# Binder design against an HTH gntR-type domain-containing protein

Target sequence: MTQSLLNETPITTASDQVFVNMRREIVEGSIAQGSKISEPELAKRYGVSRATLREALNRLESCYLVERKANIGCRVVSLTAERLIEVYQVRSALEGLACRLAADNMAADEVQGLKQLLNQHLKTQRVKEGESYYQEAGDLDFHYRIIKGSKNAHLIHLLCHDLYQLIRMYRVQMGMVGPRVSKAFDEHLAIINAIENHDGELAEMLMKRHISASQANIQTKFDLLAAQTKAS

Starting binder: MSAVENMMFFDSREEAKEYLLRRFALEAQFEPYMSGEIARKFRKLWRRLKRPDLSFEELGEIFEEFIELFRGLEVD

Modelled complex:
Amino acid sequence: MTQSLLNETPITTASDQVFVNMRREIVEGSIAQGSKISEPELAKRYGVSRATLREALNRLESCYLVERKANIGCRVVSLTAERLIEVYQVRSALEGLACRLAADNMAADEVQGLKQLLNQHLKTQRVKEGESYYQEAGDLDFHYRIIKGSKNAHLIHLLCHDLYQLIRMYRVQMGMVGPRVSKAFDEHLAIINAIENHDGELAEMLMKRHISASQANIQTKFDLLAAQTKAS
Amino acid sequence: MSAVENMMFFDSREEAKEYLLRRFALEAQFEPYMSGEIARKFRKLWRRLKRPDLSFEELGEIFEEFIELFRGLEVD
Repeated sequence: MTQSLLNETPITTASDQVFVNMRREIVEGSIAQGSKISEPELAKRYGVSRATLREALNRLESCYLVERKANIGCRVVSLTAERLIEVYQVRSALEGLACRLAADNMAADEVQGLKQLLNQHLKTQRVKEGESYYQEAGDLDFHYRIIKGSKNAHLIHLLCHDLYQLIRMYRVQMGMVGPRVSKAFDEHLAIINAIENHDGELAEMLMKRHISASQANIQTKFDLLAAQTKAS
Repeated sequence: MSAVENMMFFDSREEAKEYLLRRFALEAQFEPYMSGEIARKFRKLWRRLKRPDLSFEELGEIFEEFIELFRGLEVD
């Protein structure tokens, strides 16, 4: 980076960098579920103090990606069928409400932007082999935009700050299937149309059904994993 | 850090390979629903993973390609 009158972006703290990197890697699964976290070894690996690493781990715990238990230590969270049910019940109720509120509160240009986002995702998937612009970035996520479009600050905080990464971990690691992709796209279109028509009751119902279908797809994978364990 | 660098979270190459085999086996149940291009790339990675005597680096490379292959295929 060229040093010209210090118009540079402020330097992110070492703790911020560790947090952001670990968060992404846990969500994507390159750091395995249930992994033990050795603070001394990890601090050495990242080239940071133990205090800096602990700060990052505290932040990961507060967004439900890391757990600490007495006498067991610190571990990356494991996704379970039992927790799926709990998380998705909350997700369904709150994202349903977000859709209802978005039908009243999303501006026309925001709805048009949402349509353009969905169109961009479709085009990218058809054109670029093996790549997707369905990234973890908030503005590139259909659900994130609708939650922001609710204009309810407390709801946005609960869903986008507190639960977002755990929900994405389920979506990313457990939510990949072929025919579901086509159905999910159709469901997104129906939700957008309900929002555009200011039909909050329909938008809420459609989002709840959409999330229920996503949950059922993920539950199928947990059922298959359970069957594989018994067969071996 | 990349998936290659994250191999440090495994105690052994055997543990790493077992984890990857479970991740691949899960997705293999849904291969008929993959696009033809994704299915071909997945099968190629699957065959590479099944080879004996893979290094940590090779395991990490296979996993990084697996993650990239499915990145953004969210059905929500």

All structures and effects described here are computational predictions, not experimental measurements.

## The first helix and its neighbours

Step 1 combines F9→L and D11→K. Binder F9, in helix 1, rests against target I31, S35 and L42, while loop residue D11 has no lasting contact. The pair is a predicted loss, so the starting design remains the reference. No reliable binding arrangement emerges; leucine may be too small for this largely hydrophobic patch, though the charge reversal could also matter.

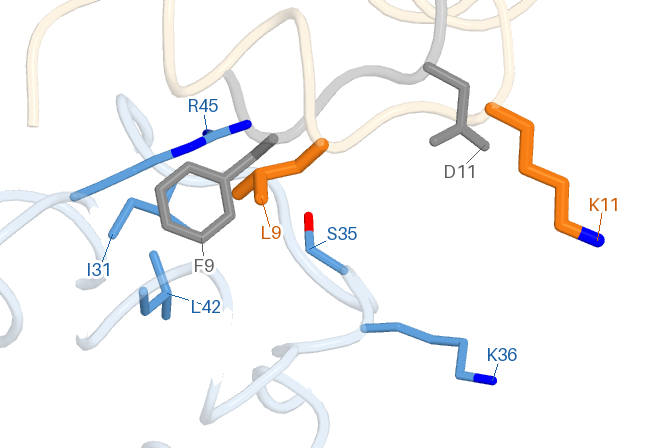
F9→L and D11→K near target I31, S35 and L42, with old side chains gray, new ones orange and target residues blue. Only one of the repeated predictions is pictured each time, with dashes for its possible hydrogen bonds; only those that persist from model to model count as bonds in the text.

Step 2 pairs F9→L with F10→W, whose original phenylalanine lies in a loop against target A32. This is predicted to weaken binding greatly and is dropped. The binder's placement is again uncertain, but a bulky tryptophan beside a shrunken position 9 plausibly spoils the fit.

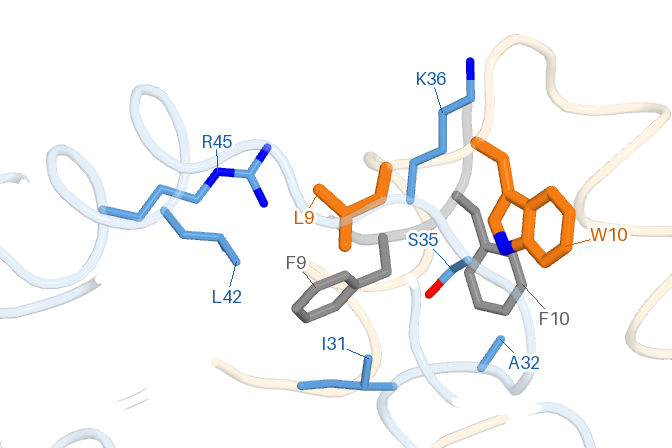
F9→L and F10→W with target I31, A32, S35 and L42.

Step 3 makes M1→F and L26→S. The binder's M1 only grazes target R24 and E25, whereas L26, in helix 2, leans on target K221 and L225. A large predicted loss rules the pair out. There is no dependable model to inspect, though serine would give up the nonpolar surface that leucine offers.

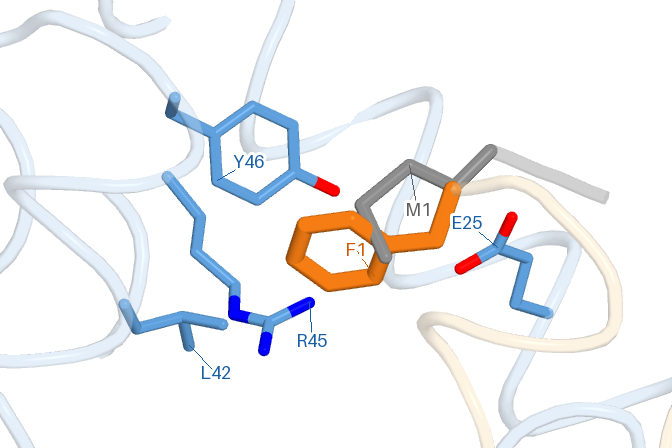
M1→F with target E25, L42, R45 and Y46.

Step 4 tries M8→A and D76→M. Binder M8, in helix 1, covers target L42 and R45. The terminal D76 forms salt bridges with target R91 and R171, touches H143 and hydrogen-bonds to S214. Predicted binding is essentially unchanged, and the reference stays. A8 just brushes R45, while M76 trades the salt bridges for packing against target Q135, H143 and H188 and bonds to S214 through its backbone. The new packing may offset what is lost.

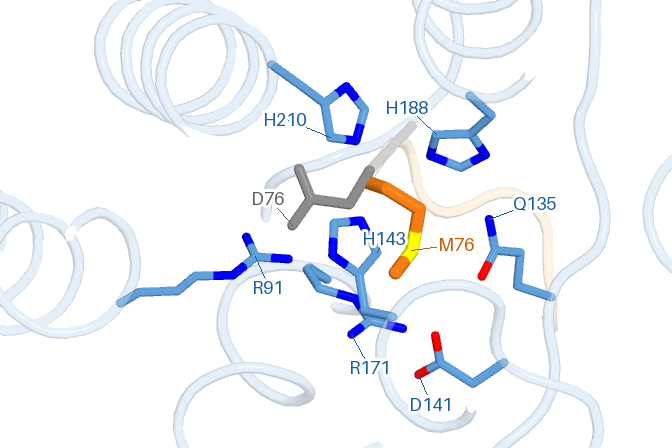
D76→M among target R91, Q135, H143, R171 and H188.

Step 5 joins F9→L to E37→D in helix 3, where the glutamate touches target E129. The variant is inferior by the score and is set aside. Its docking is unresolved, as with both earlier L9 variants, which casts suspicion on the shared leucine without isolating it.

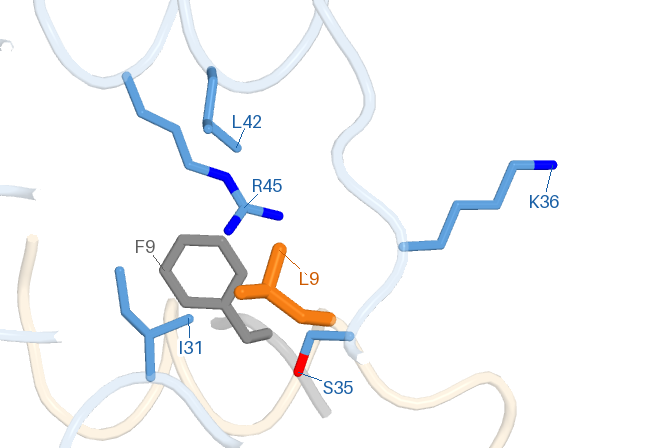
F9→L beside target I31, S35 and L42.

Step 6 introduces M8→L, at the contact with target L42 and R45, and R23→Y in helix 2, where arginine skims target E28, G29 and Q173. The pair is predicted to diminish binding and is not kept. No trustworthy geometry shows why. Since the A8 variant held level, tyrosine at 23 or leucine's branched shape seems a likelier cause than the absence of methionine.

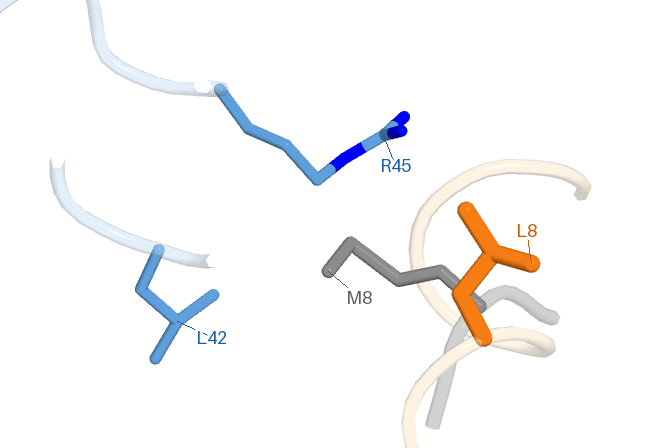
M8→L next to target L42 and R45.

## Helices 2 to 4 and the tail

Step 7 makes F63→Y and L73→S. Binder F63, in helix 4, sits on target G29 and S30, and L73, in the tail, lightly touches target G175 and M176. These are predicted to destabilize the complex severely and are discarded. The binder finds no definite position. Both substitutions add a hydroxyl to a nonpolar site, which may be costly if it is buried without a partner.

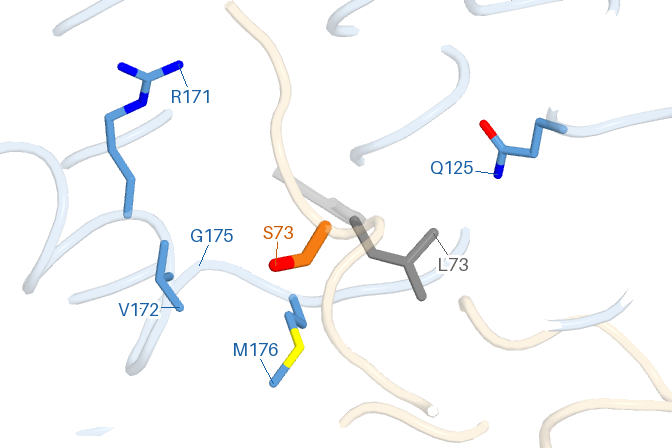
L73→S, laid onto the earlier design's pose, near target R171, G175 and M176.

Step 8 changes two helix 2 residues, L26→M and F30→E, which together cover target K221, L224 and L225. The predicted loss is large, leaving the reference unchanged. The modelled arrangement is unreliable, but replacing a ring with a carboxylate probably disrupts hydrophobic packing, even with a lysine nearby.

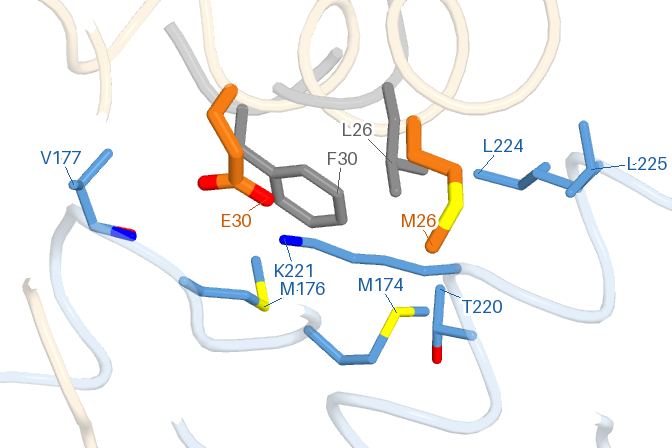
L26→M and F30→E facing target V177, K221, L224 and L225.

Step 9 brings I38→R and E74→D. Binder I38, in helix 3, has no persistent partner; E74, in the tail, forms salt bridges with target R168 and R171 and touches V172. The result is a predicted gain and becomes the reference. R38 reaches target E131 with a new salt bridge. The shorter D74 keeps only R171, and the backbone of binder D76 gains a hydrogen bond to target H143. The added charge pair is a plausible source of the gain, although the two substitutions are not separated.

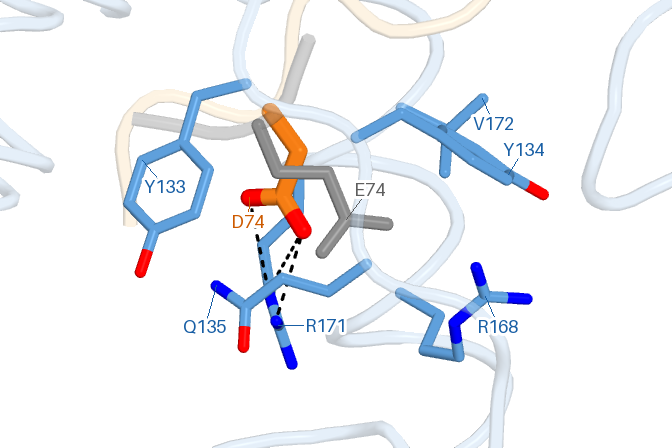
E74→D with target R168, R171 and V172.

Step 10 tests E27→Q and F63→M. Binder E27, in helix 2, has a salt bridge to target K221, and F63 rests on target S30. The pair is predicted to strengthen binding, and both substitutions join the reference. Q27 loses the bridge and only brushes target M176, while M63 stays on S30. Binder Y19 and R23 gain hydrogen bonds to the backbone of target G29 and E28, and binder F30 shifts from target M176 to V177. Flexible methionine may let the helices settle more closely, but the direct contacts do not explain the result.

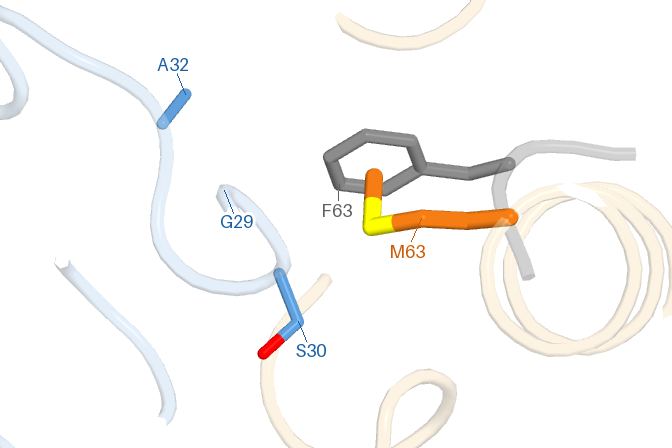
F63→M beside target G29, S30 and A32.

## The tail and its surroundings

Step 11 combines E5→Q, where helix 1 grazes target R45, with D74→E, where aspartate pairs with target R171. The prediction is level with the reference, which is retained. The backbone of Q5 bonds to R45, and E74 recovers target R168 and V172, but binder D76 loses backbone hydrogen bonds to target H143 and H188. These changes may cancel.

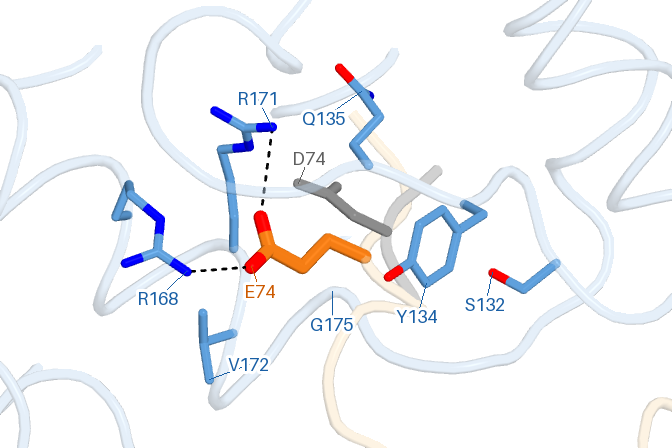
D74→E with target R168, R171 and V172.

Step 12 repeats D74→E alongside L73→M; the leucine now lies against target S132 and V177. Again there is no appreciable predicted change, and neither is adopted. M73 spreads over target E131, S132, Y134 and M176. E74 regains target R168 but approaches the like-charged D141, and binder D76 loses its backbone bonds to three target histidines. The tail seems to exchange contacts without net benefit.

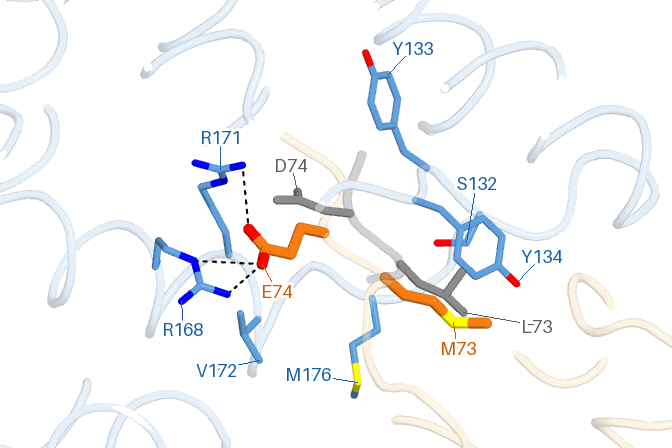
L73→M and D74→E among target S132, Y134, R168, R171 and M176.

## The helical contacts and the tail

Step 13 makes R38→L, at the salt bridge with target E131, and I67→F, where helix 4 meets target E28 and S30. The variant is predicted to weaken binding and is rejected. L38 has no stable partner, F67 lies over target G29 and S30, and binder R23 loses its bond to the target E28 backbone. This fits a useful role for R38, though the larger ring could also disturb its neighbours.

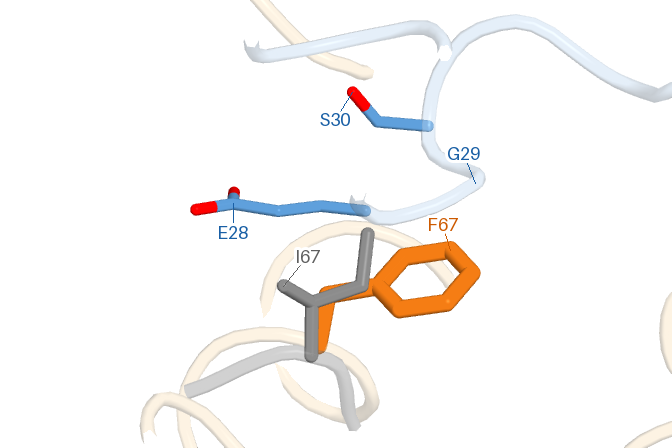
I67→F against target E28, G29 and S30.

Step 14 alters two binder rings with F9→I and F30→Y. F9 spans target I31, S35 and L42, and F30 spans target V177, K221 and L224. The pair is far inferior by the score and goes no further. I9 retains only I31, and neighbouring binder M8 loses target E41 and L42. Y30 gives up L224 and adds target G178 and P179. Both hydrophobic patches appear less well filled, and either could drive the loss.

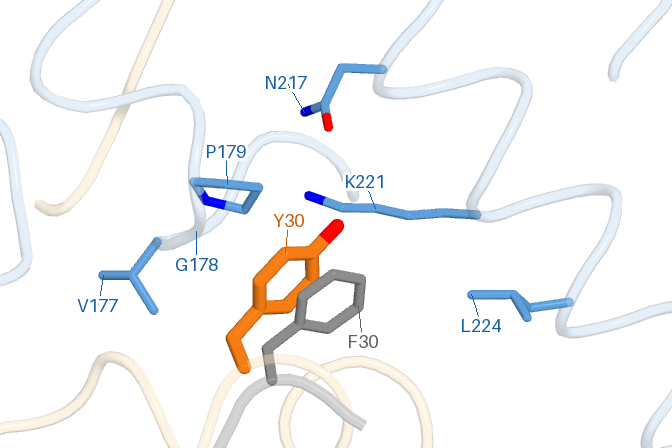
F30→Y with target V177, G178, P179, K221 and L224.

Step 15 tries S2→G, where the binder's serine skims target E25, and F9→W on the target patch around I31 and L42. The outcome is a predicted loss, so the reference holds. G2 has no regular contact. W9 keeps the phenylalanine's partners and adds target I37, while binder M8 loses target E41. The contacts give no clear explanation; tryptophan may fit less comfortably, or glycine may loosen the start of helix 1.

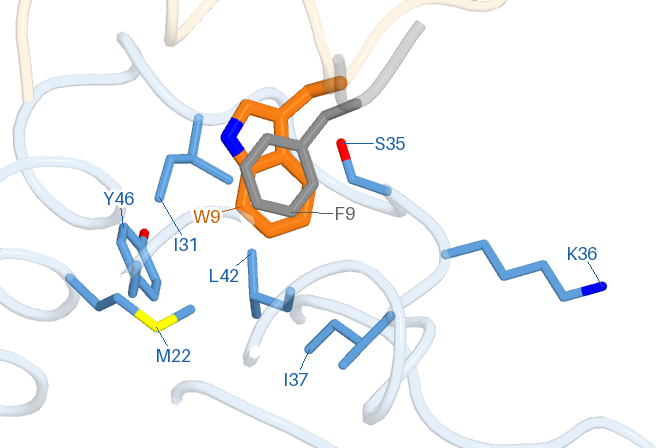
F9→W among target I31, S35, I37 and L42.

Step 16 pairs E15→D, a helix 2 position without steady target contact, with D74→E at target R171. Predicted binding is about the same, and the reference is kept. D15 stays out of the interface. E74 bridges to target R168 and packs against R171 and V172, while the backbone of binder D76 swaps target H143 and H188 for R180. Three neutral variants carrying E74 suggest that either acid serves, and point toward R38 as the main contributor in step 9.

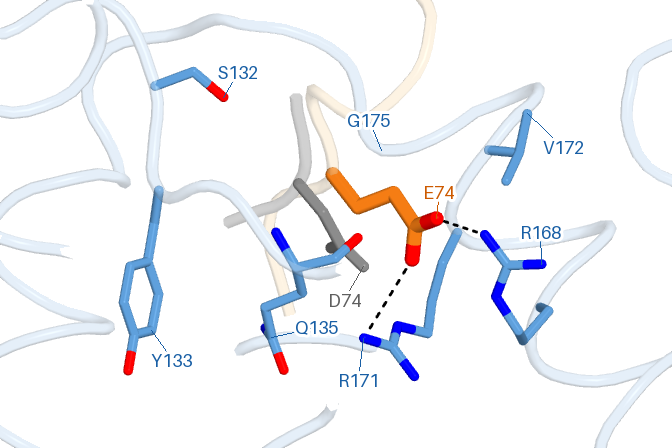
D74→E near target R168, R171 and V172.

## What the target favors

The best design is the reference from step 10, carrying E27→Q, I38→R, F63→M and E74→D. It is far superior to the start by the score, and its interface is predicted with confidence.

Final binder: MSAVENMMFFDSREEAKEYLLRRFALQAQFEPYMSGERARKFRKLWRRLKRPDLSFEELGEIMEEFIELFRGLDVD

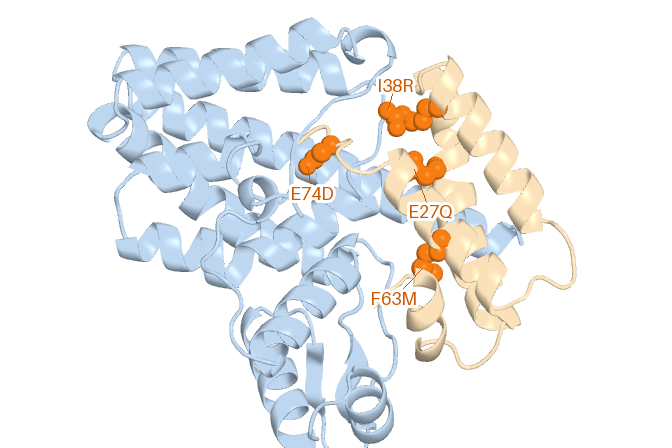
The final complex, with the target pale blue, the binder pale orange and side chains that differ from the start as orange spheres.

The predictions favor two hydrophobic anchors on the binder: F9 against target I31, S35 and L42, and L26 with F30 against target V177, K221 and L224. Every variant that replaces one of these residues fares worse, although each includes a second substitution. Smaller aliphatic residues or tryptophan at 9, and polar groups at 26 or 30, are best avoided.

Around target E28 to S30, the predictions favor binder M63 and I67, with Y19 and R23 hydrogen-bonding to the target backbone. Variants that introduce a new aromatic side chain at 23, 63 or 67 all lose ground.

Charge is favored selectively. Binder R38 complements target E131, and either acid at 74 suits the target's R168 and R171 region, whereas the bridge from binder position 27 to target K221 appears dispensable. The tail seems adaptable, accepting leucine or methionine at 73 and aspartate or methionine at 76, but serine at 73 remains suspect.